Target, a RelE/ParE family toxin of a type II toxin-antitoxin system, from Planomonospora: MARYTVFLDHEAALAASAMPDRVLKEIVSVLGTLAEDPYPGSDMLDPEGPQTERLVVGESVVMTLVINESAHEINVLGVIWTG
Starting binder, a 71-residue minibinder: MTYEEHVRALERRLEGSDLPIPIPRDPTFPEEKVRIFATAIRRLARSRDSRLRRAARLKARMLARVLARLR

Modelled complex:
């Protein structure tokens, strides 16, 4: 089956570039799962907002995603290392 | 270090991953992304988890820097 194409947007890429390898590995692992289906593994960012704007709370990261369904893309807008 | 240098260094660290993760070279930050970041900041700031509240504060500082460069 076709996976979503996953992009790191500018602020997410800058943030990720400063993170240790173990945190990057978590990000890649989580994004790999989201690329198969981004909805079960994420929460709506805003319950009154569009379903395509998602929040992902991992073990050591928080990510903000926007899904473009017509392009079959996941755009990672932000990544924060929580410690 | 420039954005492009950060991106190239990150791409080298991601080599070997089974998931290709393209990183755009052209910096864009349209107004709709600002709303999305602001929404995320508010959501995280209300969390009972102190790590998420700290993440909200870090994200808010990043957003303020970005907004200052736009106007």
């Amino acid at each position: 089956m076709a996976r979503y194409t996953v992009f790191l947007d500018h602020e997410a890429a800058l943030a990720a570039s400063a993170m240790p390898d173990r945190v990057l590995k978590e990000i890649v692992s989580v994004l790999g799962t989201l690329a198969e289906d981004p909805y079960p593994g994420s929460d709506m960012l805003d319950p009154e907002g569009p379903q395509t704007e998602r929040l992902v709370v991992g073990e050591s990261v928080v990510m903000t995603l926007v899904i473009n369904e017509s392009a079959h893309e996941i755009n990672v807008l932000g990544v924060i290392w929580t410690g | 270090m420039t954005y492009e240098e950060h991106v190239r260094a990150l791409e080298r660290r991601l080599e070997g991953s089974d998931l290709p993760i393209p990183i755009p070279r052209d910096p864009t930050f349209p107004e709709e992304k600002v709303r999305i970041f602001a929404t995320a900041i508010r959501r995280l700031a209300r969390s009972r988890d102190s790590r998420l509240r700290r993440a909200a504060r870090l994200k808010a500082r990043m957003l303020a820097r970005v907004l200052a460069r736009l106007r």

The site on the target combined an apolar floor with a charged rim. Phe7 and Leu8 lay on a strand, Ala13, Ala16, Ser17 and Leu24 on helices, and Leu55, Val57, Val62, Leu77 and Ile80 on further strands. Asp9, Glu11, Asp21 and Glu53 supplied negative charge. The binder met this surface with three helices and a short strand after helix 1. Every complex described here was modeled on a computer, and every binding outcome was predicted from those models, not measured.

The first mutant carried Leu44Gln + Arg51Tyr. In the baseline, Leu44 (helix 2) lay against the target's Leu55 and Val62, while Arg51 (helix 3) hydrogen-bonded to the backbone of Glu59 and to Thr82. With Leu44Gln + Arg51Tyr, predicted binding came out far weaker than for the baseline, which stayed unchanged. The model could not place either new residue reliably. A polar glutamine facing two apolar residues was a likely problem, but the pair was not separated.

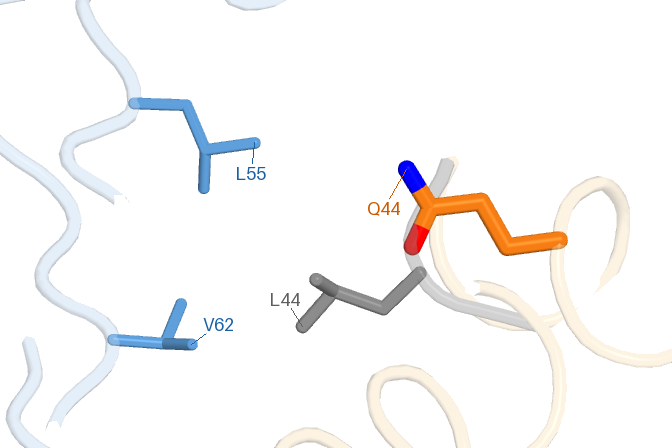
Leu44Gln beside the target's Leu55 and Val62, with the old side chain gray, the new one orange, the target's residues blue, and the mutant laid onto the earlier pose. Dashes in these pictures mark polar contacts in a single prediction; the text counts only contacts that most of the models share.

Next came Ile23Leu + Phe37Leu. Ile23, on the binder's strand, contacted the target's Leu8; Phe37, in helix 2, contacted Leu77. For this mutant, binding was predicted to deteriorate versus the baseline, so neither substitution was kept. Leu23 only grazed Phe7, whereas Leu37 held Leu77 and added Thr64. Neighboring Ile21 and Pro22 also lost their contacts with Leu8, so a weakened strand edge may have been the cause.

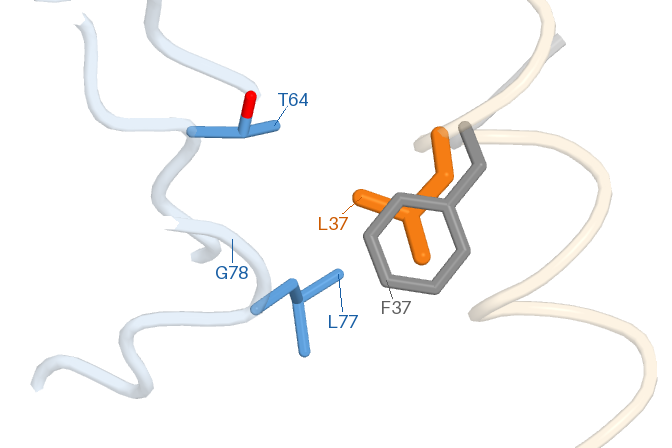
Phe37Leu near the target's Thr64, Leu77 and Gly78.

The next mutant was Arg35Lys + Arg54Gln. Arg35, in helix 2, formed a salt bridge with the target's Glu53; Arg54, in helix 3, had no steady contact. When it came to this pair, predicted binding got worse, and the baseline stood. Neither new residue held a lasting contact. Lysine kept the positive charge but not the salt bridge, and that loss was the likelier reason.

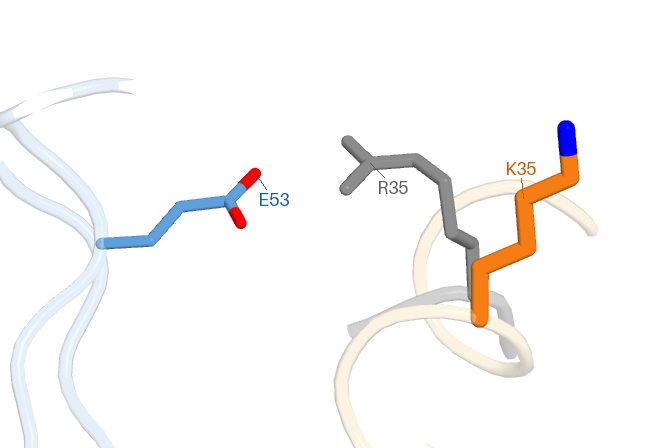
Arg35Lys facing the target's Glu53.

Asp26Glu + Pro27Asn changed the loop between the strand and helix 2. Asp26 hydrogen-bonded through its own backbone to the target's His10, and Pro27 rested against that same histidine. In terms of binding the target, the two substitutions presumably made the binder superior to the baseline, and both were carried forward. Glu26 made only slight contact with Asp9, while Asn27 still touched His10. The local contacts did not explain the gain, nor did the mutant show which substitution supplied it.

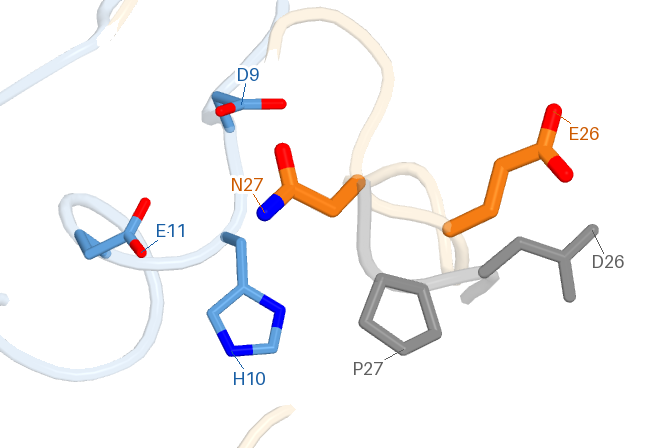
Asp26Glu and Pro27Asn around the target's Asp9, His10 and Glu11.

Ser17Leu was tested by itself, in the loop after helix 1, where Ser17 had only brushed the target's Val28. Taken alone, the Ser17Leu variant was predicted to bind about as tightly as the baseline, and it was not adopted. Leu17 did settle against Val28, an apolar match, but any benefit was evidently too small to register in the prediction.

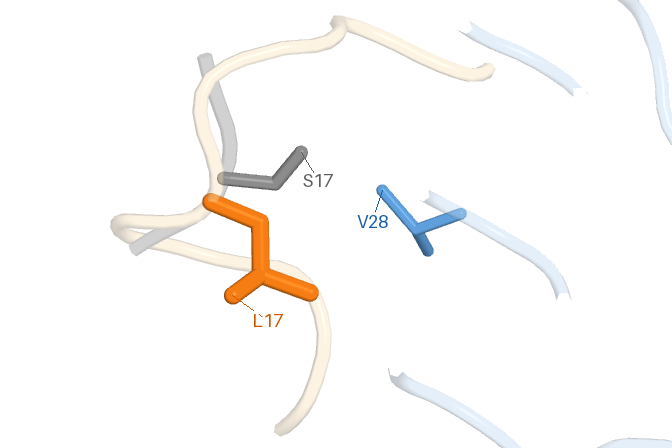
Ser17Leu beside the target's Val28.

Pro24Ile + Thr39Arg followed. Pro24, on the strand, touched the target's Phe7; Thr39, in helix 2, touched Leu45 and Asp46. Pro24Ile + Thr39Arg against the target: no clear predicted effect, so the baseline kept its proline and threonine. Ile24 contacted Phe7 and Asp9 and gained backbone pairing with Leu8 and His10, while Arg39 kept Leu45 and formed a salt bridge with Glu53. Contacts lost elsewhere, including Phe37 with Glu11, may have offset these gains.

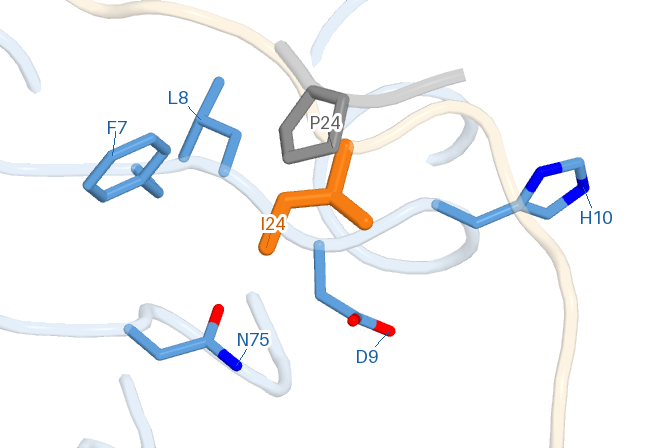
Pro24Ile among the target's Phe7, Leu8, Asp9, His10 and Asn75.

Ile21Asp was a single substitution in the loop leading into the strand, where Ile21 lay against the target's Leu8. With Ile21Asp, binding came out weaker than for the baseline in the prediction, and isoleucine stayed. Asp21 made only a passing contact with Val6, and adjacent Pro22 lost both Phe7 and its backbone pairing with Leu8. Putting a charge where an apolar side chain had been was the probable cause.

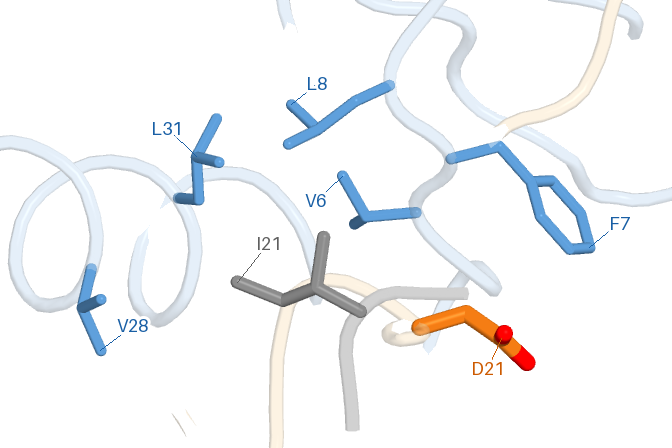
Ile21Asp near the target's Val6, Phe7, Leu8, Val28 and Leu31.

Tyr3Ile + Phe29Ile + Leu52Glu touched three regions. Tyr3, in helix 1, contacted the target's His10; Phe29, in the loop before helix 2, grazed Asn75; Leu52, in helix 3, contacted Val57. For this mutant, binding was predicted to deteriorate severely versus the baseline, which was retained. Ile3 kept His10, Ile29 had no steady contact, and Glu52 still lay against Val57. A charged glutamate beside that apolar valine was a plausible culprit, though not an isolated one.

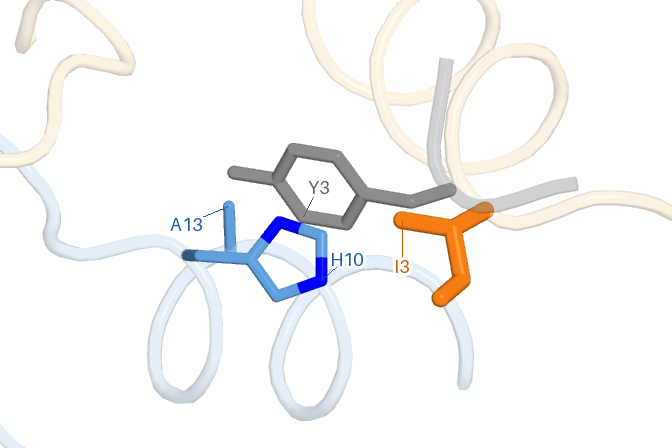
Tyr3Ile beside the target's His10 and Ala13.

Leu10Phe + Leu19Phe + Phe37Ile came next. Leu10, in helix 1, sat among the target's Ala13, Ala16, Ser17 and Leu24; Leu19, in the following loop, met Leu31 and Gly32; Phe37 met Glu11 and Leu77. When it came to this trio, predicted binding got far worse, and none was kept. Phe10 gained Leu8 but lost Ala13, Phe19 reached Val6, Val28 and Leu31, and Ile37 lost steady contact. The larger rings may have fitted poorly, but the lost aromatic at 37 was an equally open explanation.

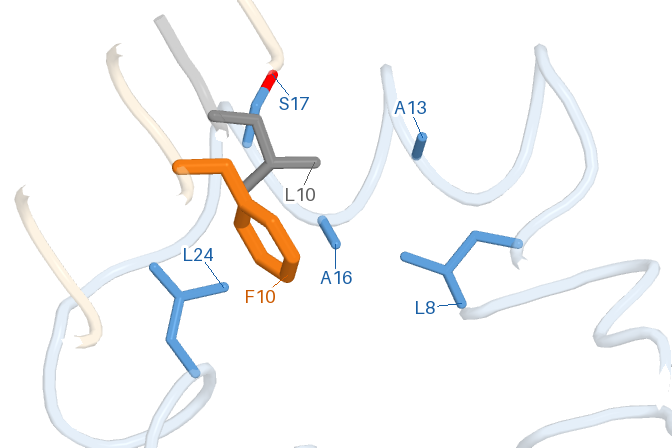
Leu10Phe among the target's Leu8, Ala13, Ala16, Ser17 and Leu24.

Arg51Glu + Lys59Arg altered helix 3. Arg51 hydrogen-bonded to the target's Glu59 backbone and to Thr82, and Lys59 lay along Ile80. In terms of binding the target, this pair presumably made the binder inferior to the baseline, so it was dropped. Arg59 kept Ile80, but Glu51 only skimmed Thr82. The lost arginine hydrogen bonds were the likelier reason.

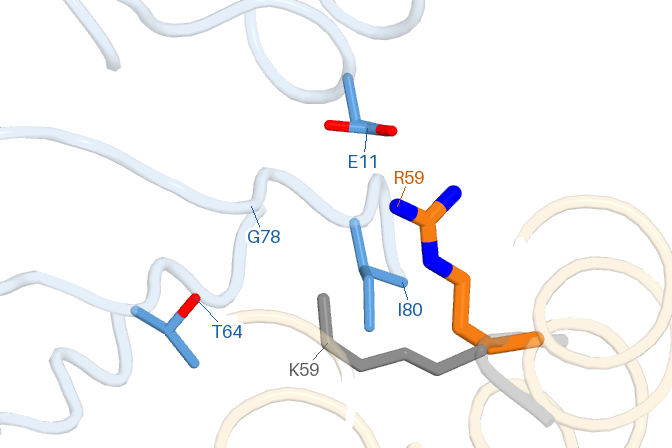
Lys59Arg near the target's Glu11, Thr64, Gly78 and Ile80.

The next mutant was Arg13Tyr + Phe29Tyr + Val66Tyr. Arg13, in helix 1, formed a salt bridge with the target's Asp21, hydrogen-bonded to the backbone of Ser17 and Met19, and covered Leu24. Phe29 grazed Asn75, and Val66, in helix 3, touched Glu11. Taken together, these substitutions were predicted to leave the binder far less tightly bound than the baseline, which remained in place. Tyr13 still hydrogen-bonded to Asp21 and covered Leu24, Tyr29 gained Val66, Asn75 and Leu77, and Tyr66 kept Glu11. Tyrosine's lack of positive charge at position 13 probably mattered most.

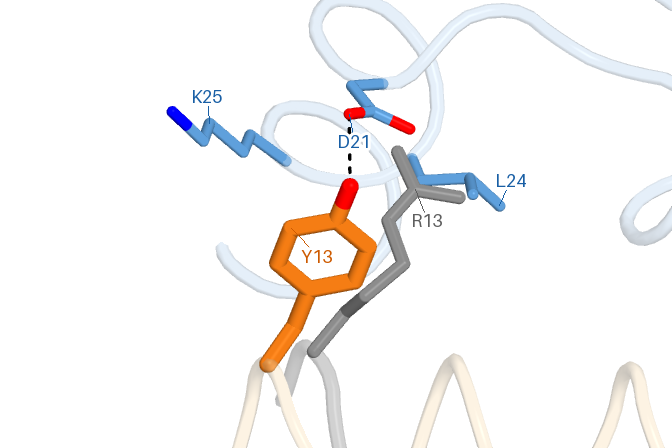
Arg13Tyr near the target's Asp21, Leu24 and Lys25, with the old binder laid onto the new pose.

Thr28Met + Ile36Arg was then modeled. Thr28, in the loop, only brushed the target's Asp9; Ile36, in helix 2, contacted Glu53 and Leu77. Thr28Met + Ile36Arg against the target: strongly unfavorable, by prediction, and the baseline was unchanged. Met28 had no steady contact. Arg36 gained a salt bridge with Glu53 but gave up Leu77, so the charge pairing apparently did not repay the lost apolar contact.

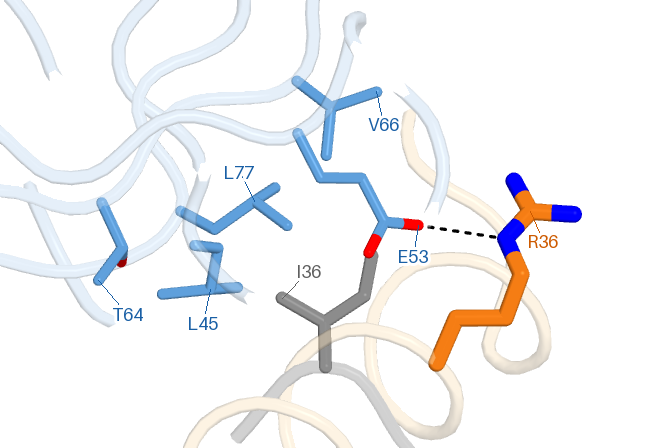
Ile36Arg among the target's Leu45, Glu53, Thr64, Val66 and Leu77.

Ile36Met + Arg43Met returned to helix 2. Ile36 contacted the target's Glu53 and Leu77; Arg43 hydrogen-bonded to the backbone of Met44 and Leu45 and lay on Leu55. With Ile36Met + Arg43Met, predicted binding came out weaker than for the baseline, and neither was kept. Met36 added Leu45 and Val66, but Met43 only skimmed Leu45. Methionine could not replace the arginine's side-chain hydrogen bonds, the likelier source of the loss.

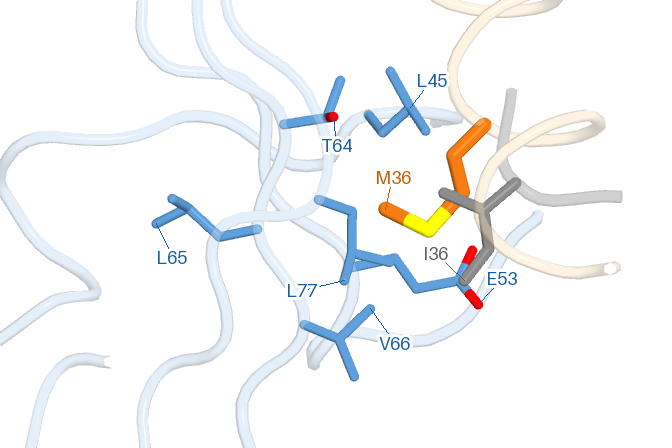
Ile36Met among the target's Leu45, Glu53, Thr64, Leu65, Val66 and Leu77.

Ile21Asp + Pro22Ile + Lys59Leu brought aspartate back to position 21, now with company. Ile21 contacted the target's Leu8, Pro22 contacted Phe7 and paired with Leu8 through the backbone, and Lys59 lay along Ile80. For this mutant, binding was predicted to improve over the baseline, and all three substitutions were carried forward. Asp21 paired with Val6 through the backbone, Ile22 covered Val6, Leu8, Val28 and Leu31, and Leu59 kept Ile80. Since Ile21Asp had looked harmful by itself, the added apolar surface at 22 and 59 was the likelier help, in unknown shares.

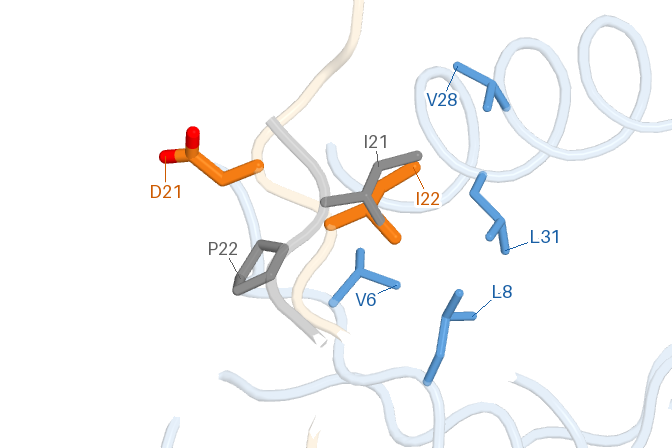
Pro22Ile and Ile21Asp near the target's Val6, Leu8, Val28 and Leu31, with the old binder laid onto the new pose.

Ile23Val trimmed a strand residue whose backbone paired with the target's Val6 and Leu8 and whose side chain covered Phe7. When it came to Ile23Val, predicted binding stayed about where it was, and isoleucine was retained. Val23 kept Phe7 and the pairing with Val6, though not with Leu8. The two side chains are similarly apolar, which fits the small effect.

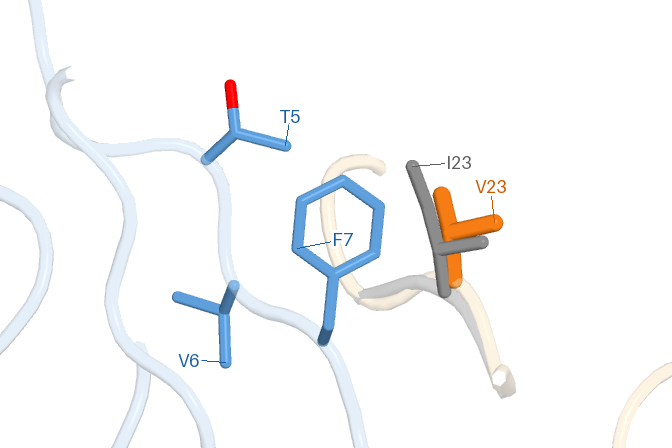
Ile23Val beside the target's Thr5, Val6 and Phe7.

Leu10Asn + Phe37Pro struck two helices. Leu10 contacted the target's Ala13, Ala16, Ser17 and Leu24, and Phe37 contacted Leu77 and Gly78. In terms of binding the target, this pair presumably made the binder far inferior to the baseline, which stood. Neither new residue could be placed with confidence. Proline tends to disrupt helices and asparagine is polar, so either could have contributed.

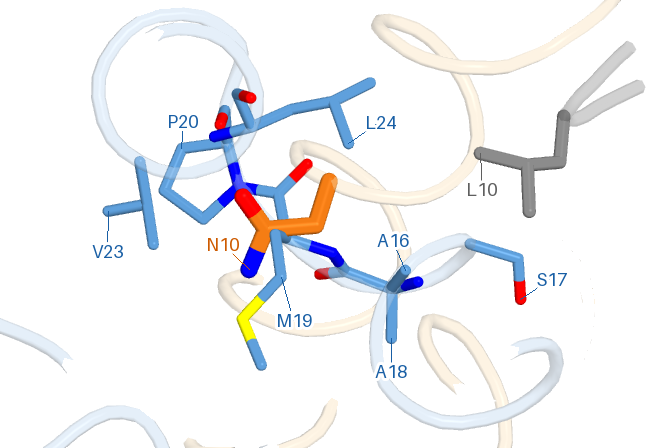
Leu10Asn near the target's helical residues Ala16, Ser17, Val23 and Leu24, with the mutant laid onto the earlier pose.

Tyr3Gln + Glu26Lys + Arg51Ser followed. Tyr3 contacted the target's His10 and Leu14; Glu26 touched His10 but sat near the like-charged Asp9; Arg51 hydrogen-bonded to the Glu59 backbone and Thr82. Taken together, these substitutions were predicted to bind less tightly than the baseline, and none was adopted. Lys26 formed a salt bridge with Glu73, and Gln3 hydrogen-bonded to His10 but lost Leu14. Ser51 only skimmed Thr82, so losing the arginine may have outweighed the new charge pair.

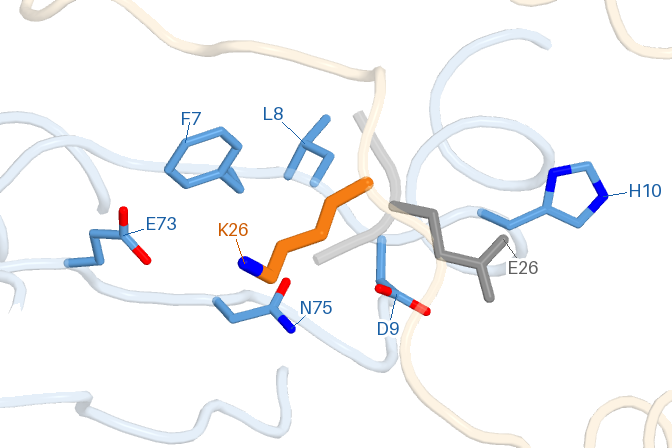
Glu26Lys among the target's Phe7, Leu8, Asp9, His10, Glu73 and Asn75.

Pro24Ile was now tried by itself, on a strand already carrying Asp21 and Ile22. Pro24 had only slight contact with the target's Leu8 and Ala13. Pro24Ile against the target: favorable, by prediction, and the substitution joined the baseline. Ile24 lay firmly against Leu8, and Ile23 also reached Thr5. The larger apolar side chain probably helped, even though Ile22 lost Val28 and Leu31.

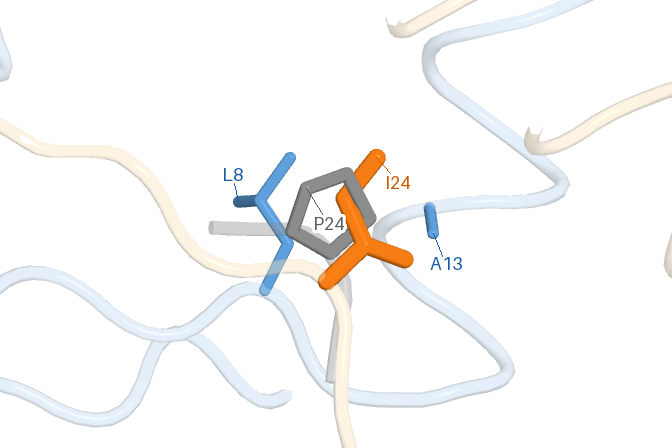
Pro24Ile beside the target's Leu8 and Ala13.

Leu10Lys + Ile23Val was the last mutant. Leu10 still filled the patch formed by the target's Ala13, Ala16, Ser17 and Leu24, and Ile23 covered Thr5 and Phe7 while pairing with Val6 and Leu8. With Leu10Lys + Ile23Val, predicted binding came out far weaker than for the baseline, so both were rejected. Val23 kept Phe7 and both backbone pairings, but Lys10 held only Ser17. Since Ile23Val had been nearly neutral earlier, the charged lysine in an apolar patch was the likelier cause.

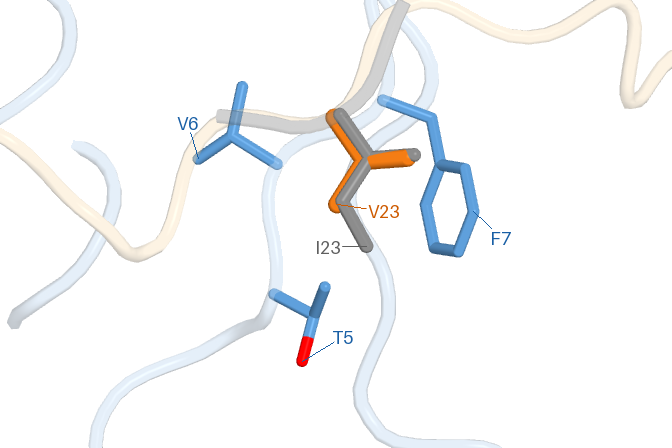
Ile23Val beside the target's Thr5, Val6 and Phe7.

The best design overall was therefore the baseline after Pro24Ile, carrying Ile21Asp, Pro22Ile, Pro24Ile, Asp26Glu, Pro27Asn and Lys59Leu. It was predicted to bind far more strongly than the starting binder.

Final binder: MTYEEHVRALERRLEGSDLPDIIIRENTFPEEKVRIFATAIRRLARSRDSRLRRAARLLARMLARVLARLR

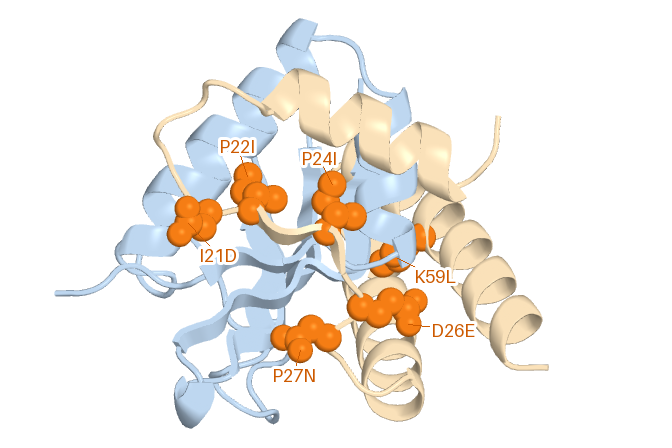
The whole final complex, with the target pale blue, the binder pale orange, and the side chains that differ from the start shown as orange spheres.

For this target, the predictions favored apolar side chains on the binder's strand. Isoleucine at 24 had the clearest support, having helped by itself in the later background, though not when paired earlier with Thr39Arg. Isoleucine at 22 and leucine at 59 came with a gain but were never separated. Position 23 tolerated isoleucine or valine. Aspartate at 21 was acceptable only alongside those changes, and was not shown to be useful itself.

In the helices, leucine at 10 suited the patch around Ala13, Ala16 and Leu24; phenylalanine, asparagine and lysine there all appeared in much weaker mutants. Leucine at 44, isoleucine at 36 and phenylalanine at 37 also looked worth keeping against the target's apolar strands, although their replacements were always tested in company. The same caution applied to the arginines: 13 for Asp21, 35 for Glu53, 43 for the Met44 and Leu45 backbone, and 51 for the Glu59 backbone. No mutant that replaced any of them was predicted to do better.

The loop at 26 and 27 favored glutamate and asparagine as a pair, for reasons the contacts left open. The predictions advised against putting polar or charged residues into the apolar patches, trading these arginines for uncharged or acidic residues, and counting on one new salt bridge to repay lost apolar contact.